The target was the archaeal large ribosomal subunit protein eL31.

Target sequence: MSEKSEEKIVLEREYTIPLRKVYFLQRTKRAPRAIRLIRKFIQRHLKVKEVKIDEKLNEYIWSRGIEKPPRRVRVRVVKTEDNIAKVTLASEEKR

Starting nanobody, numbered sequentially along the chain: EVQLVESGGGVVQPGGSLRLSCAASGFTLRIAAAYWYRQAAGIERELIARIYTVDNIEYVDSVKGRFTISRDNSENTMYLQMNSLRAEDTGLYYCAARRVSRGSVRVSEYWGQGTLVTVSS

Backbone model:
Amino acid sequence: MSEKSEEKIVLEREYTIPLRKVYFLQRTKRAPRAIRLIRKFIQRHLKVKEVKIDEKLNEYIWSRGIEKPPRRVRVRVVKTEDNIAKVTLASEEKR
Amino acid sequence: EVQLVESGGGVVQPGGSLRLSCAASGFTLRIAAAYWYRQAAGIERELIARIYTVDNIEYVDSVKGRFTISRDNSENTMYLQMNSLRAEDTGLYYCAARRVSRGSVRVSEYWGQGTLVTVSS
Repeated sequence: MSEKSEEKIVLEREYTIPLRKVYFLQRTKRAPRAIRLIRKFIQRHLKVKEVKIDEKLNEYIWSRGIEKPPRRVRVRVVKTEDNIAKVTLASEEKR
Repeated sequence: EVQLVESGGGVVQPGGSLRLSCAASGFTLRIAAAYWYRQAAGIERELIARIYTVDNIEYVDSVKGRFTISRDNSENTMYLQMNSLRAEDTGLYYCAARRVSRGSVRVSEYWGQGTLVTVSS
């Protein structure tokens, strides 16, 4: 394996991100807005140019349908040298 | 094939020193996040040190000032220098690494088999 296929990890963080304010929105907009809130939270806290959301985290946010995202979510985030954040669901990552 | 192999454990008197090694194969340790954990009998495995970059190294309070983590990139090996050892440092010491591929969001995690450190008079 070469360094070209791997990215350098410069830090890791865990966050619990409150999402309850999406419930002020129309029901059909809640899950999409929850994803946007997660992205903005990470961009602000880690000052990254790009945030990549893991498929299983996306599935979790949508798991009860578009109208009922979780009111909070715990995520694990790695920041790479290229100023990119990669975000996963923390309970899946703790193992 | 990814593999981590710890070595350098042994029996040492209180106040003594040991240097543990964690040799990595199948991936480049320099760009991974790397960790040392320990586990005493009957206790949950405890993170004791982690290194992301030379400027981002973290220790738990119980080992600060006594233990030093480092990497030798030419040998693809991480080290844990343990000084001023105490009886409560006795346990099985593991290295672990986390890496991420360019095309993946998910982090892969790898563990060694452990090396035993015994601090006894």

All structures and binding effects described here were predicted, not measured.

Computed for the binder changes p.Gly26Arg and p.Tyr52Arg: far weaker binding than the starting design. Gly26 in CDR1 had made no lasting contact, whereas Tyr52 in CDR2 had lain against target residues Ile9 through Glu12 and hydrogen-bonded to Glu12. The variant could not be placed reliably, perhaps because a flexible, charged arginine suited that largely hydrophobic stretch poorly.

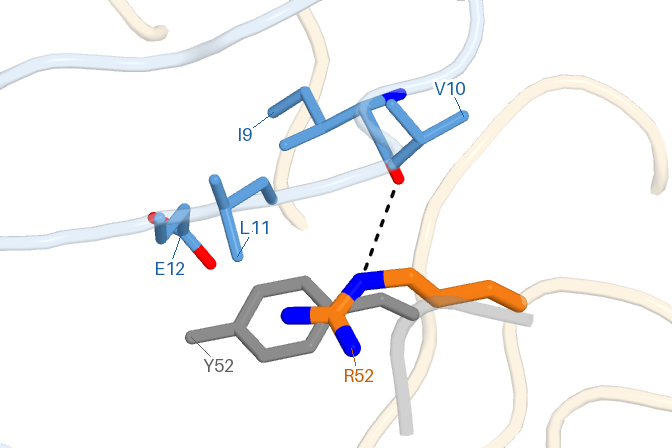
The p.Tyr52Arg change beside target Ile9 through Glu12, with the old side chain gray, the new one orange and target residues blue. Here and below, any dashes link polar atoms that lie close in one sampled model; a bond that most other predictions lack is treated as absent in the text.

Here's my read on p.Glu58Gln with p.Val105Gln: probably a large loss in predicted affinity. Binder Glu58 had only grazed target Arg13, while Val105 in CDR3 had rested against target Lys52, Asp54 and Lys86. Losing that compact nonpolar side chain may have mattered more, but no trustworthy pose emerged to confirm it.

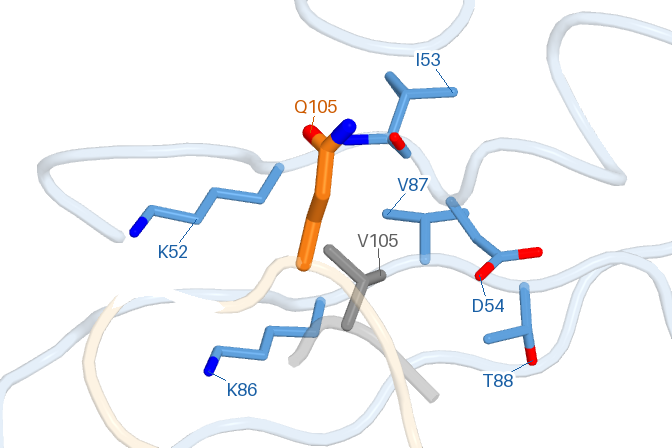
The p.Val105Gln change near target Lys52, Asp54 and Lys86.

Given p.Arg106Asn and p.Val107Ala, the variant was expected to fall short of the running best in binding the target. At binder position 106, a salt bridge to target Asp54 became a hydrogen bond, and the shorter Ala107 lost valine's contact with target Val78. Either loss could have contributed.

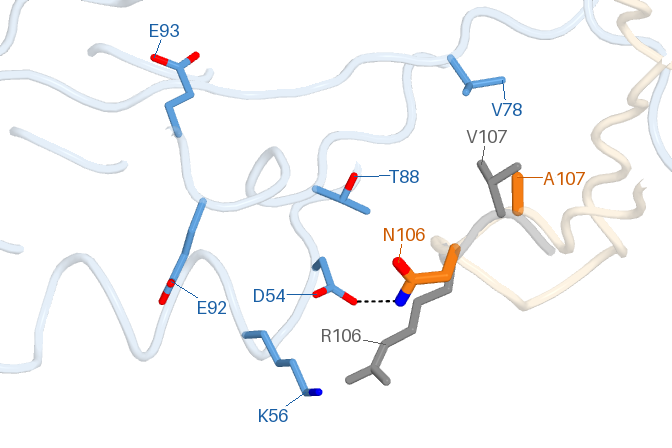
The p.Arg106Asn and p.Val107Ala changes near target Asp54, Val78 and Thr88.

With p.Ala32Ser and p.Glu109Gln, affinity was estimated to be lower than that of the running best. Binder Ala32 had lacked a steady partner, and Glu109 had merely brushed target Arg95. The variant's pose was uncertain, and these sparse contacts did not explain the drop.

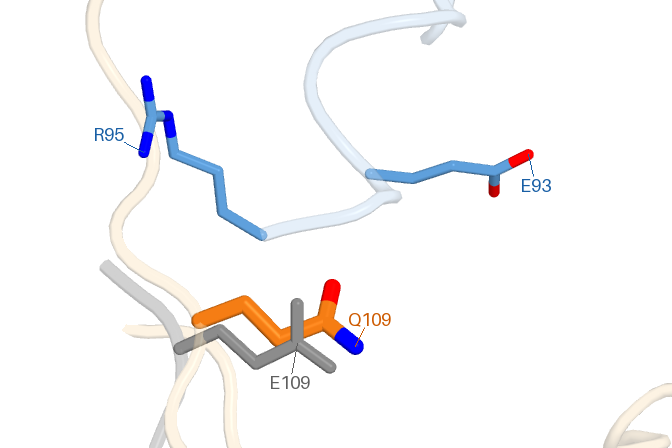
The p.Glu109Gln change near target Glu93 and Arg95.

Computed for p.Arg30His with p.Tyr52Thr: much weaker binding. Binder Arg30 had formed a salt bridge with target Glu3, though it also sat near the target's like-charged Lys8. No dependable pose was found, but threonine was plausibly too small to cover the target's Ile9 to Glu12 stretch as tyrosine had.

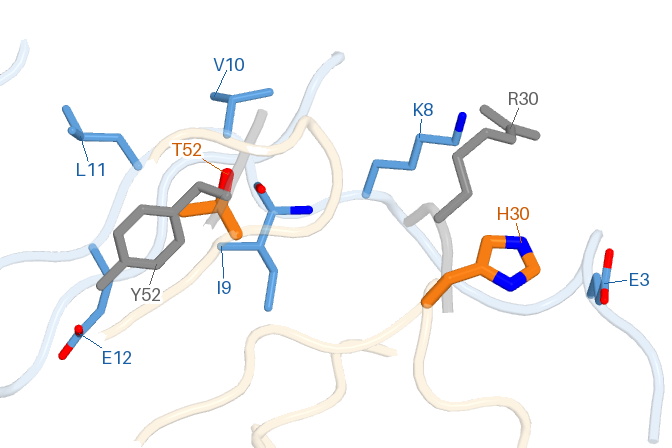
The p.Tyr52Thr and p.Arg30His changes with target Glu3 and Lys8 through Glu12.

My read on p.Tyr52Lys with p.Val100Asn: probably a steep fall in modelled affinity. Binder Val100 had touched target Ile9 and Lys86 and shared a backbone hydrogen bond with target Glu7. Replacing both it and the binder's Tyr52 ring with polar side chains may have stripped packing from around target Ile9, although the new arrangement was unresolved.

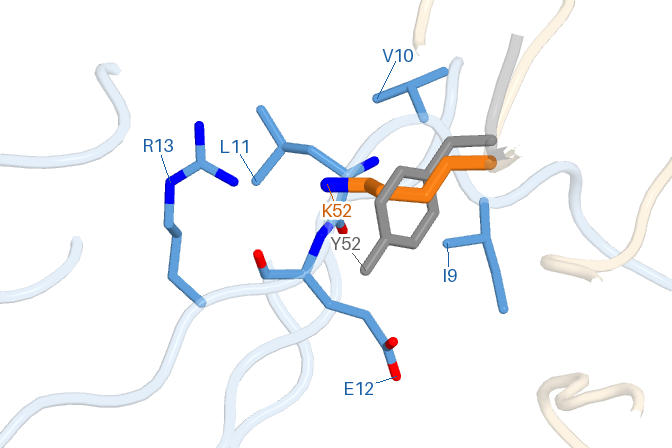
The p.Tyr52Lys change, laid onto the earlier design's pose, beside target Ile9 through Arg13.

Given p.Ile31Gln and p.Arg98Gln, the variant was expected to bind less well than the running best. Binder Gln31 still touched target Glu6, but lacked isoleucine's packing against Lys8 and backbone hydrogen bond with Ile9. Neutral Gln98 escaped the like charge of target Arg76 at the price of salt bridges to target Glu12 and Glu93. Binder Thr53 picked up contacts with target Lys8 and Ile9, apparently without making up the difference.

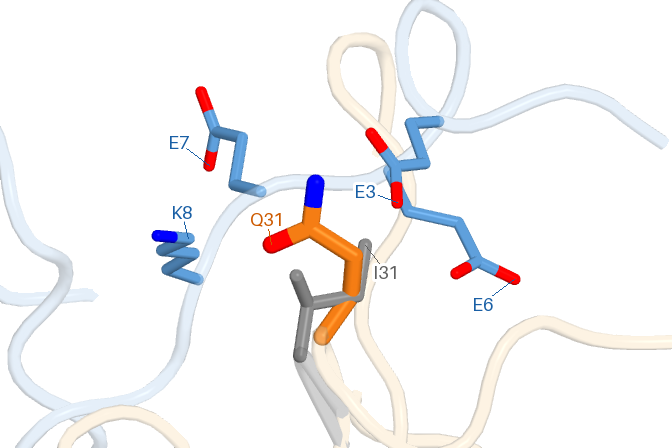
The p.Ile31Gln change near target Glu3, Glu6, Glu7 and Lys8.

With p.Arg30His and p.Tyr52Phe, affinity was estimated to be higher than that of the running best, until then the starting design. Binder His30 gave up the salt bridge to target Glu3 but eased the charge conflict with Lys8. Phe52 lost tyrosine's hydrogen bond yet still covered target Val10, Leu11 and Glu12, and that glutamate gained a salt bridge with binder Arg50.

The earlier His30 variant differed only in having threonine at position 52, so phenylalanine was clearly preferred to threonine, probably for its broad ring. Both changes were carried forward.

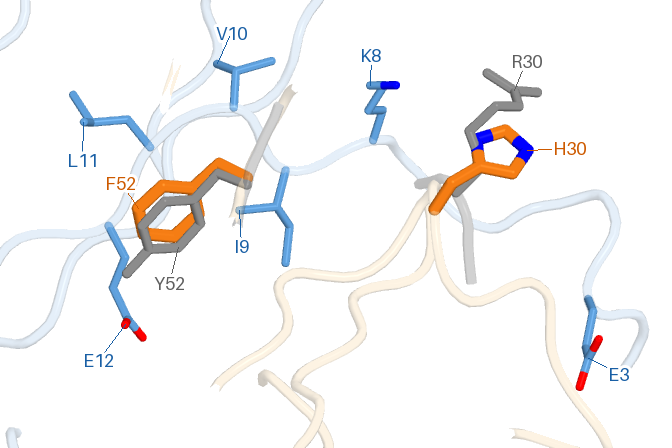
The p.Tyr52Phe and p.Arg30His changes with target Glu3 and Lys8 through Glu12.

Computed for p.Val105Pro with p.Val107Ile: tighter binding. Binder Pro105 stayed against target Lys52 and Asp54 but left Lys86, while the larger Ile107 reached beyond target Val78 to Lys86 and Thr88. Fuller packing on these strands, and perhaps a loop stiffened by proline, seemed to outweigh binder Arg106 losing its salt bridge to target Asp54. This variant became the running best.

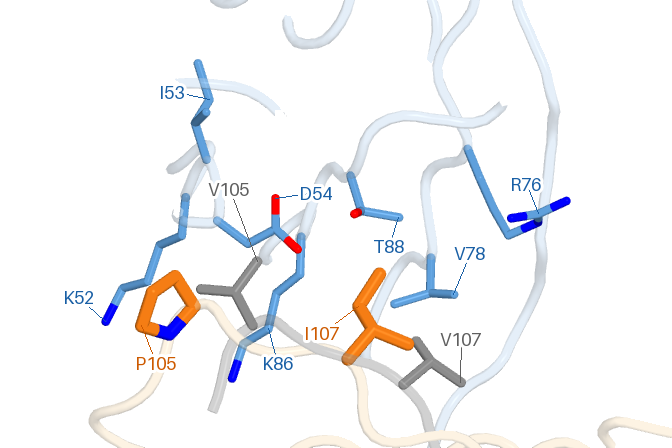
The p.Val105Pro and p.Val107Ile changes near target Lys52, Asp54, Val78, Lys86 and Thr88.

Here's my read on p.Ser101Asp with p.Ile107Leu: probably a large loss in computed affinity. Binder Asp101 preserved a backbone hydrogen bond to target Lys86 but brought a negative charge close to target Glu6. Leu107, the same size as isoleucine but branched differently, held only target Val78 and let go of Lys86 and Thr88. Repulsion and poorer fit were both plausible causes.

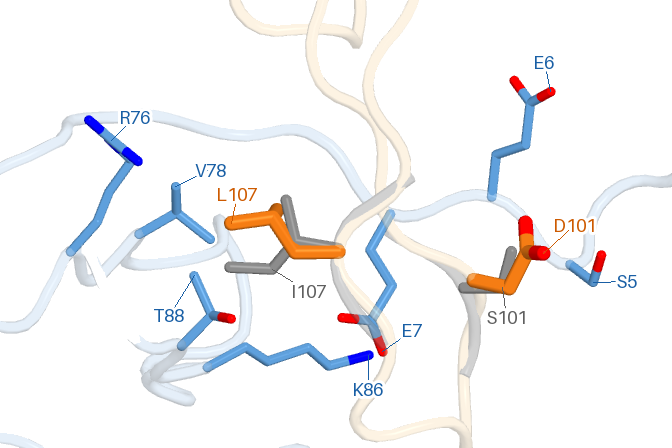
The p.Ile107Leu and p.Ser101Asp changes near target Glu6, Val78, Lys86 and Thr88.

Given p.Phe52Asn and p.Arg102Glu, binding was expected to fall far short of the running best. Binder Arg102 had leaned on target Glu7 and made a backbone hydrogen bond with Ser5. The variant had no convincing pose, but glutamate may have been repelled by that acidic loop, while asparagine offered no ring to cover target Ile9 through Glu12.

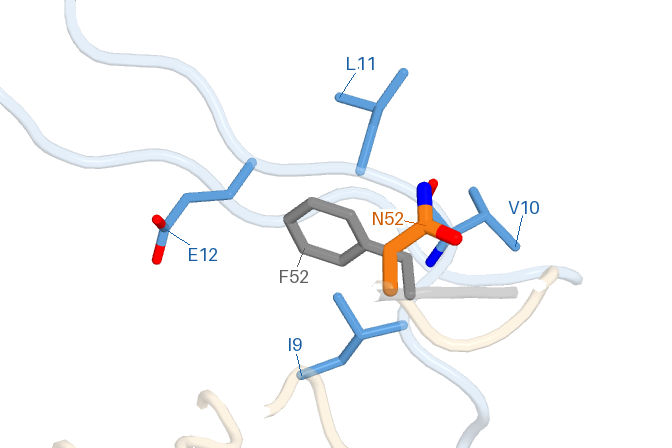
The p.Phe52Asn change, superimposed on the earlier design's pose, beside target Ile9 through Glu12.

With p.Ile31Val and p.Arg106Ser, affinity was estimated to be close to that of the running best. Binder Val31 reproduced isoleucine's contacts with target Glu6, Lys8 and Ile9. Arg106, by then salt-bridged to target Glu55, gave way to a serine that only skimmed target Asp54 and Lys86. That bridge was perhaps dispensable, or offset by new hydrogen bonds from binder Thr28 to target Glu6. Neither change was kept.

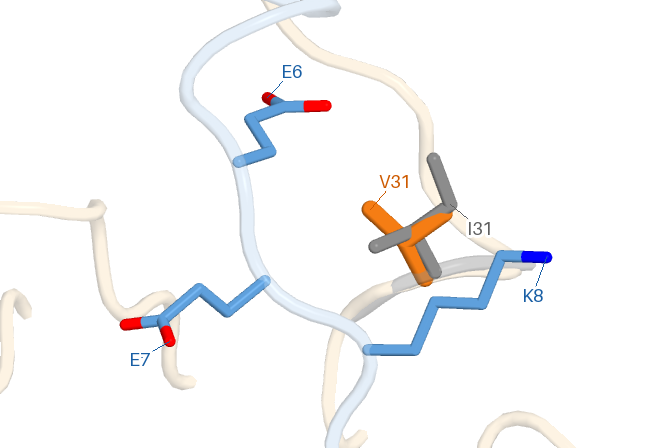
The p.Ile31Val change beside target Glu6, Glu7 and Lys8.

Computed for p.Arg98Phe with p.Pro105Ser: far weaker binding. Binder Phe98 lay against target Glu12 and Arg76 but could not replace arginine's salt bridge to Glu12. Ser105 touched target Lys52 and Asp54, as proline had. The missing charge pair, a more flexible loop, or both could have been responsible.

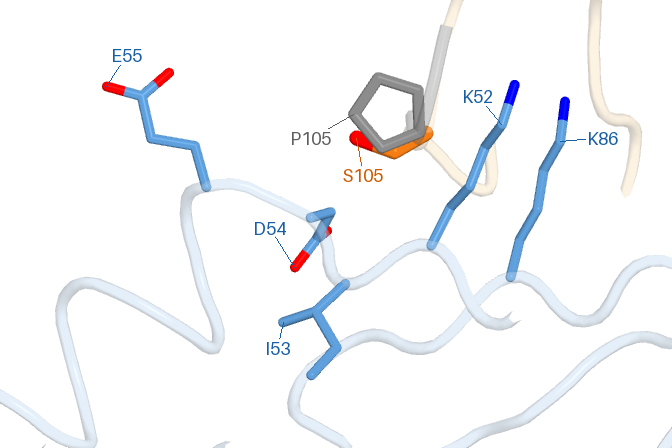
The p.Pro105Ser change near target Lys52 through Glu55 and Lys86.

My read on p.Arg50Asp with p.Phe52Tyr: probably a major drop in predicted affinity. Binder Arg50 had held target Glu12 through a salt bridge and a hydrogen bond to its backbone, despite the nearby positive Arg13. The short, acidic Asp50 made no stable contact. Since Tyr52 covered the same target residues as phenylalanine, the charge reversal was the likelier cause, though it was not tested alone.

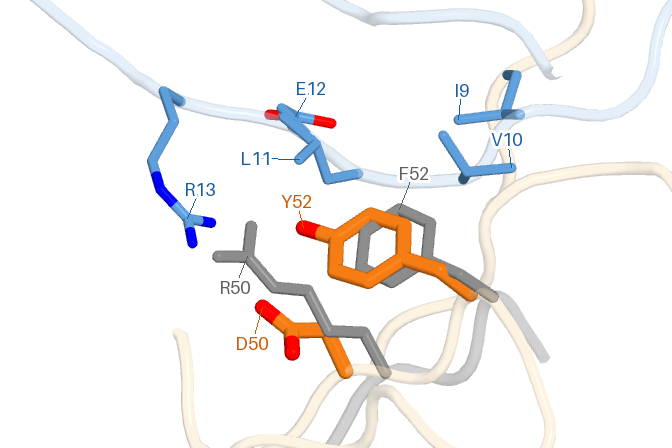
The p.Phe52Tyr and p.Arg50Asp changes beside target Ile9 through Arg13.

Given p.Ile31Thr and p.Arg99Val, the variant was expected to surpass the running best in binding the target. Binder Thr31 left target Glu6 but retained the packing against Lys8 and backbone hydrogen bond with Ile9. Val99 packed against target Glu6 in place of arginine's salt bridge. Meanwhile, binder Thr28 gained hydrogen bonds to that glutamate, and binder Ser101 met target Lys4. The smaller side chains may have let this target loop settle more snugly, and both were carried forward.

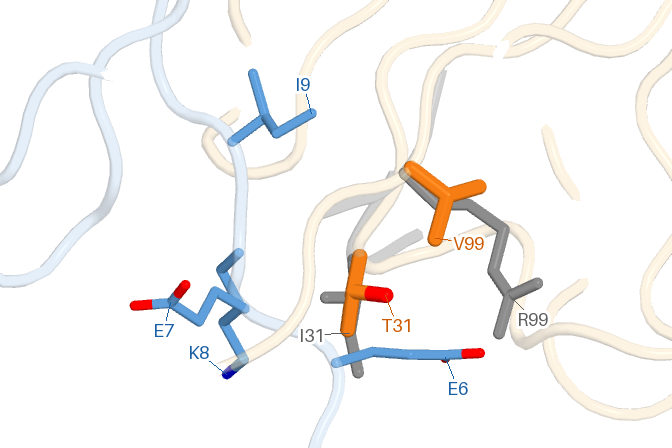
The p.Ile31Thr and p.Arg99Val changes beside target Glu6 through Ile9.

With p.Thr31Asp and p.Phe52Ser, affinity was estimated to be far lower than that of the running best. Binder Thr31 and Phe52 had together spanned target Lys8 through Glu12. The variant could not be positioned with confidence, possibly because serine left the hydrophobic stretch uncovered and aspartate added negative charge near target Glu6 and Glu7.

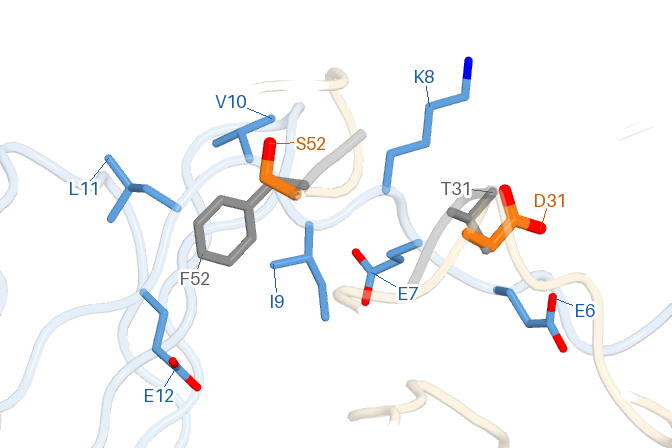
The p.Thr31Asp and p.Phe52Ser changes, laid onto the earlier design's pose, beside target Glu6 through Glu12.

The overall best design combined p.Arg30His, p.Ile31Thr, p.Tyr52Phe, p.Arg99Val, p.Val105Pro and p.Val107Ile. It had a confidently modelled interface and was predicted to bind far better than the start.

Final sequence: EVQLVESGGGVVQPGGSLRLSCAASGFTLHTAAAYWYRQAAGIERELIARIFTVDNIEYVDSVKGRFTISRDNSENTMYLQMNSLRAEDTGLYYCAARVVSRGSPRISEYWGQGTLVTVSS

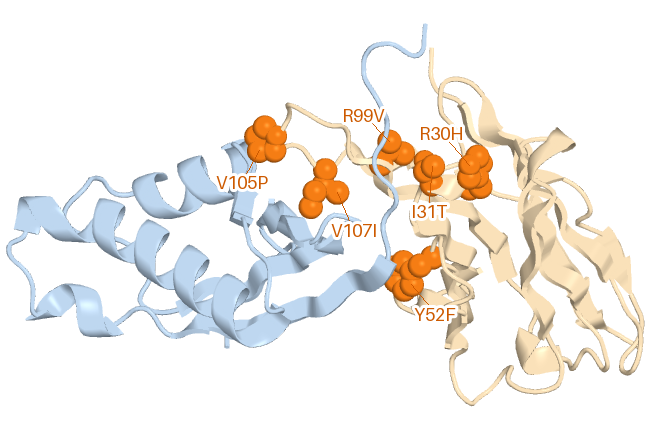
The whole final complex, with the target pale blue, the binder pale orange and side chains that differ from the start as orange spheres.

Against this target, the predictions favored an aromatic ring at binder position 52 to cover target Ile9 through Glu12, supported by binder Arg50 and Arg98 pairing with Glu12. At binder position 31, side chains branched next to the backbone (threonine, valine or isoleucine) preserved the backbone hydrogen bond with target Ile9. In CDR3, the favored design set compact Val99 and Val100 against the target's N-terminal loop, Pro105 against target Lys52 and Asp54, and Ile107 across target Val78, Lys86 and Thr88.

Because changes came in pairs, most single-position lessons remained inferences. Within that limit, the predictions argued against binders with a non-aromatic residue at 52, no arginine at 50 or 98, glutamine or serine at 105, or alanine or leucine at 107. They also disfavored acidic side chains at binder positions 31, 101 and 102, which faced the target's own Glu6 and Glu7.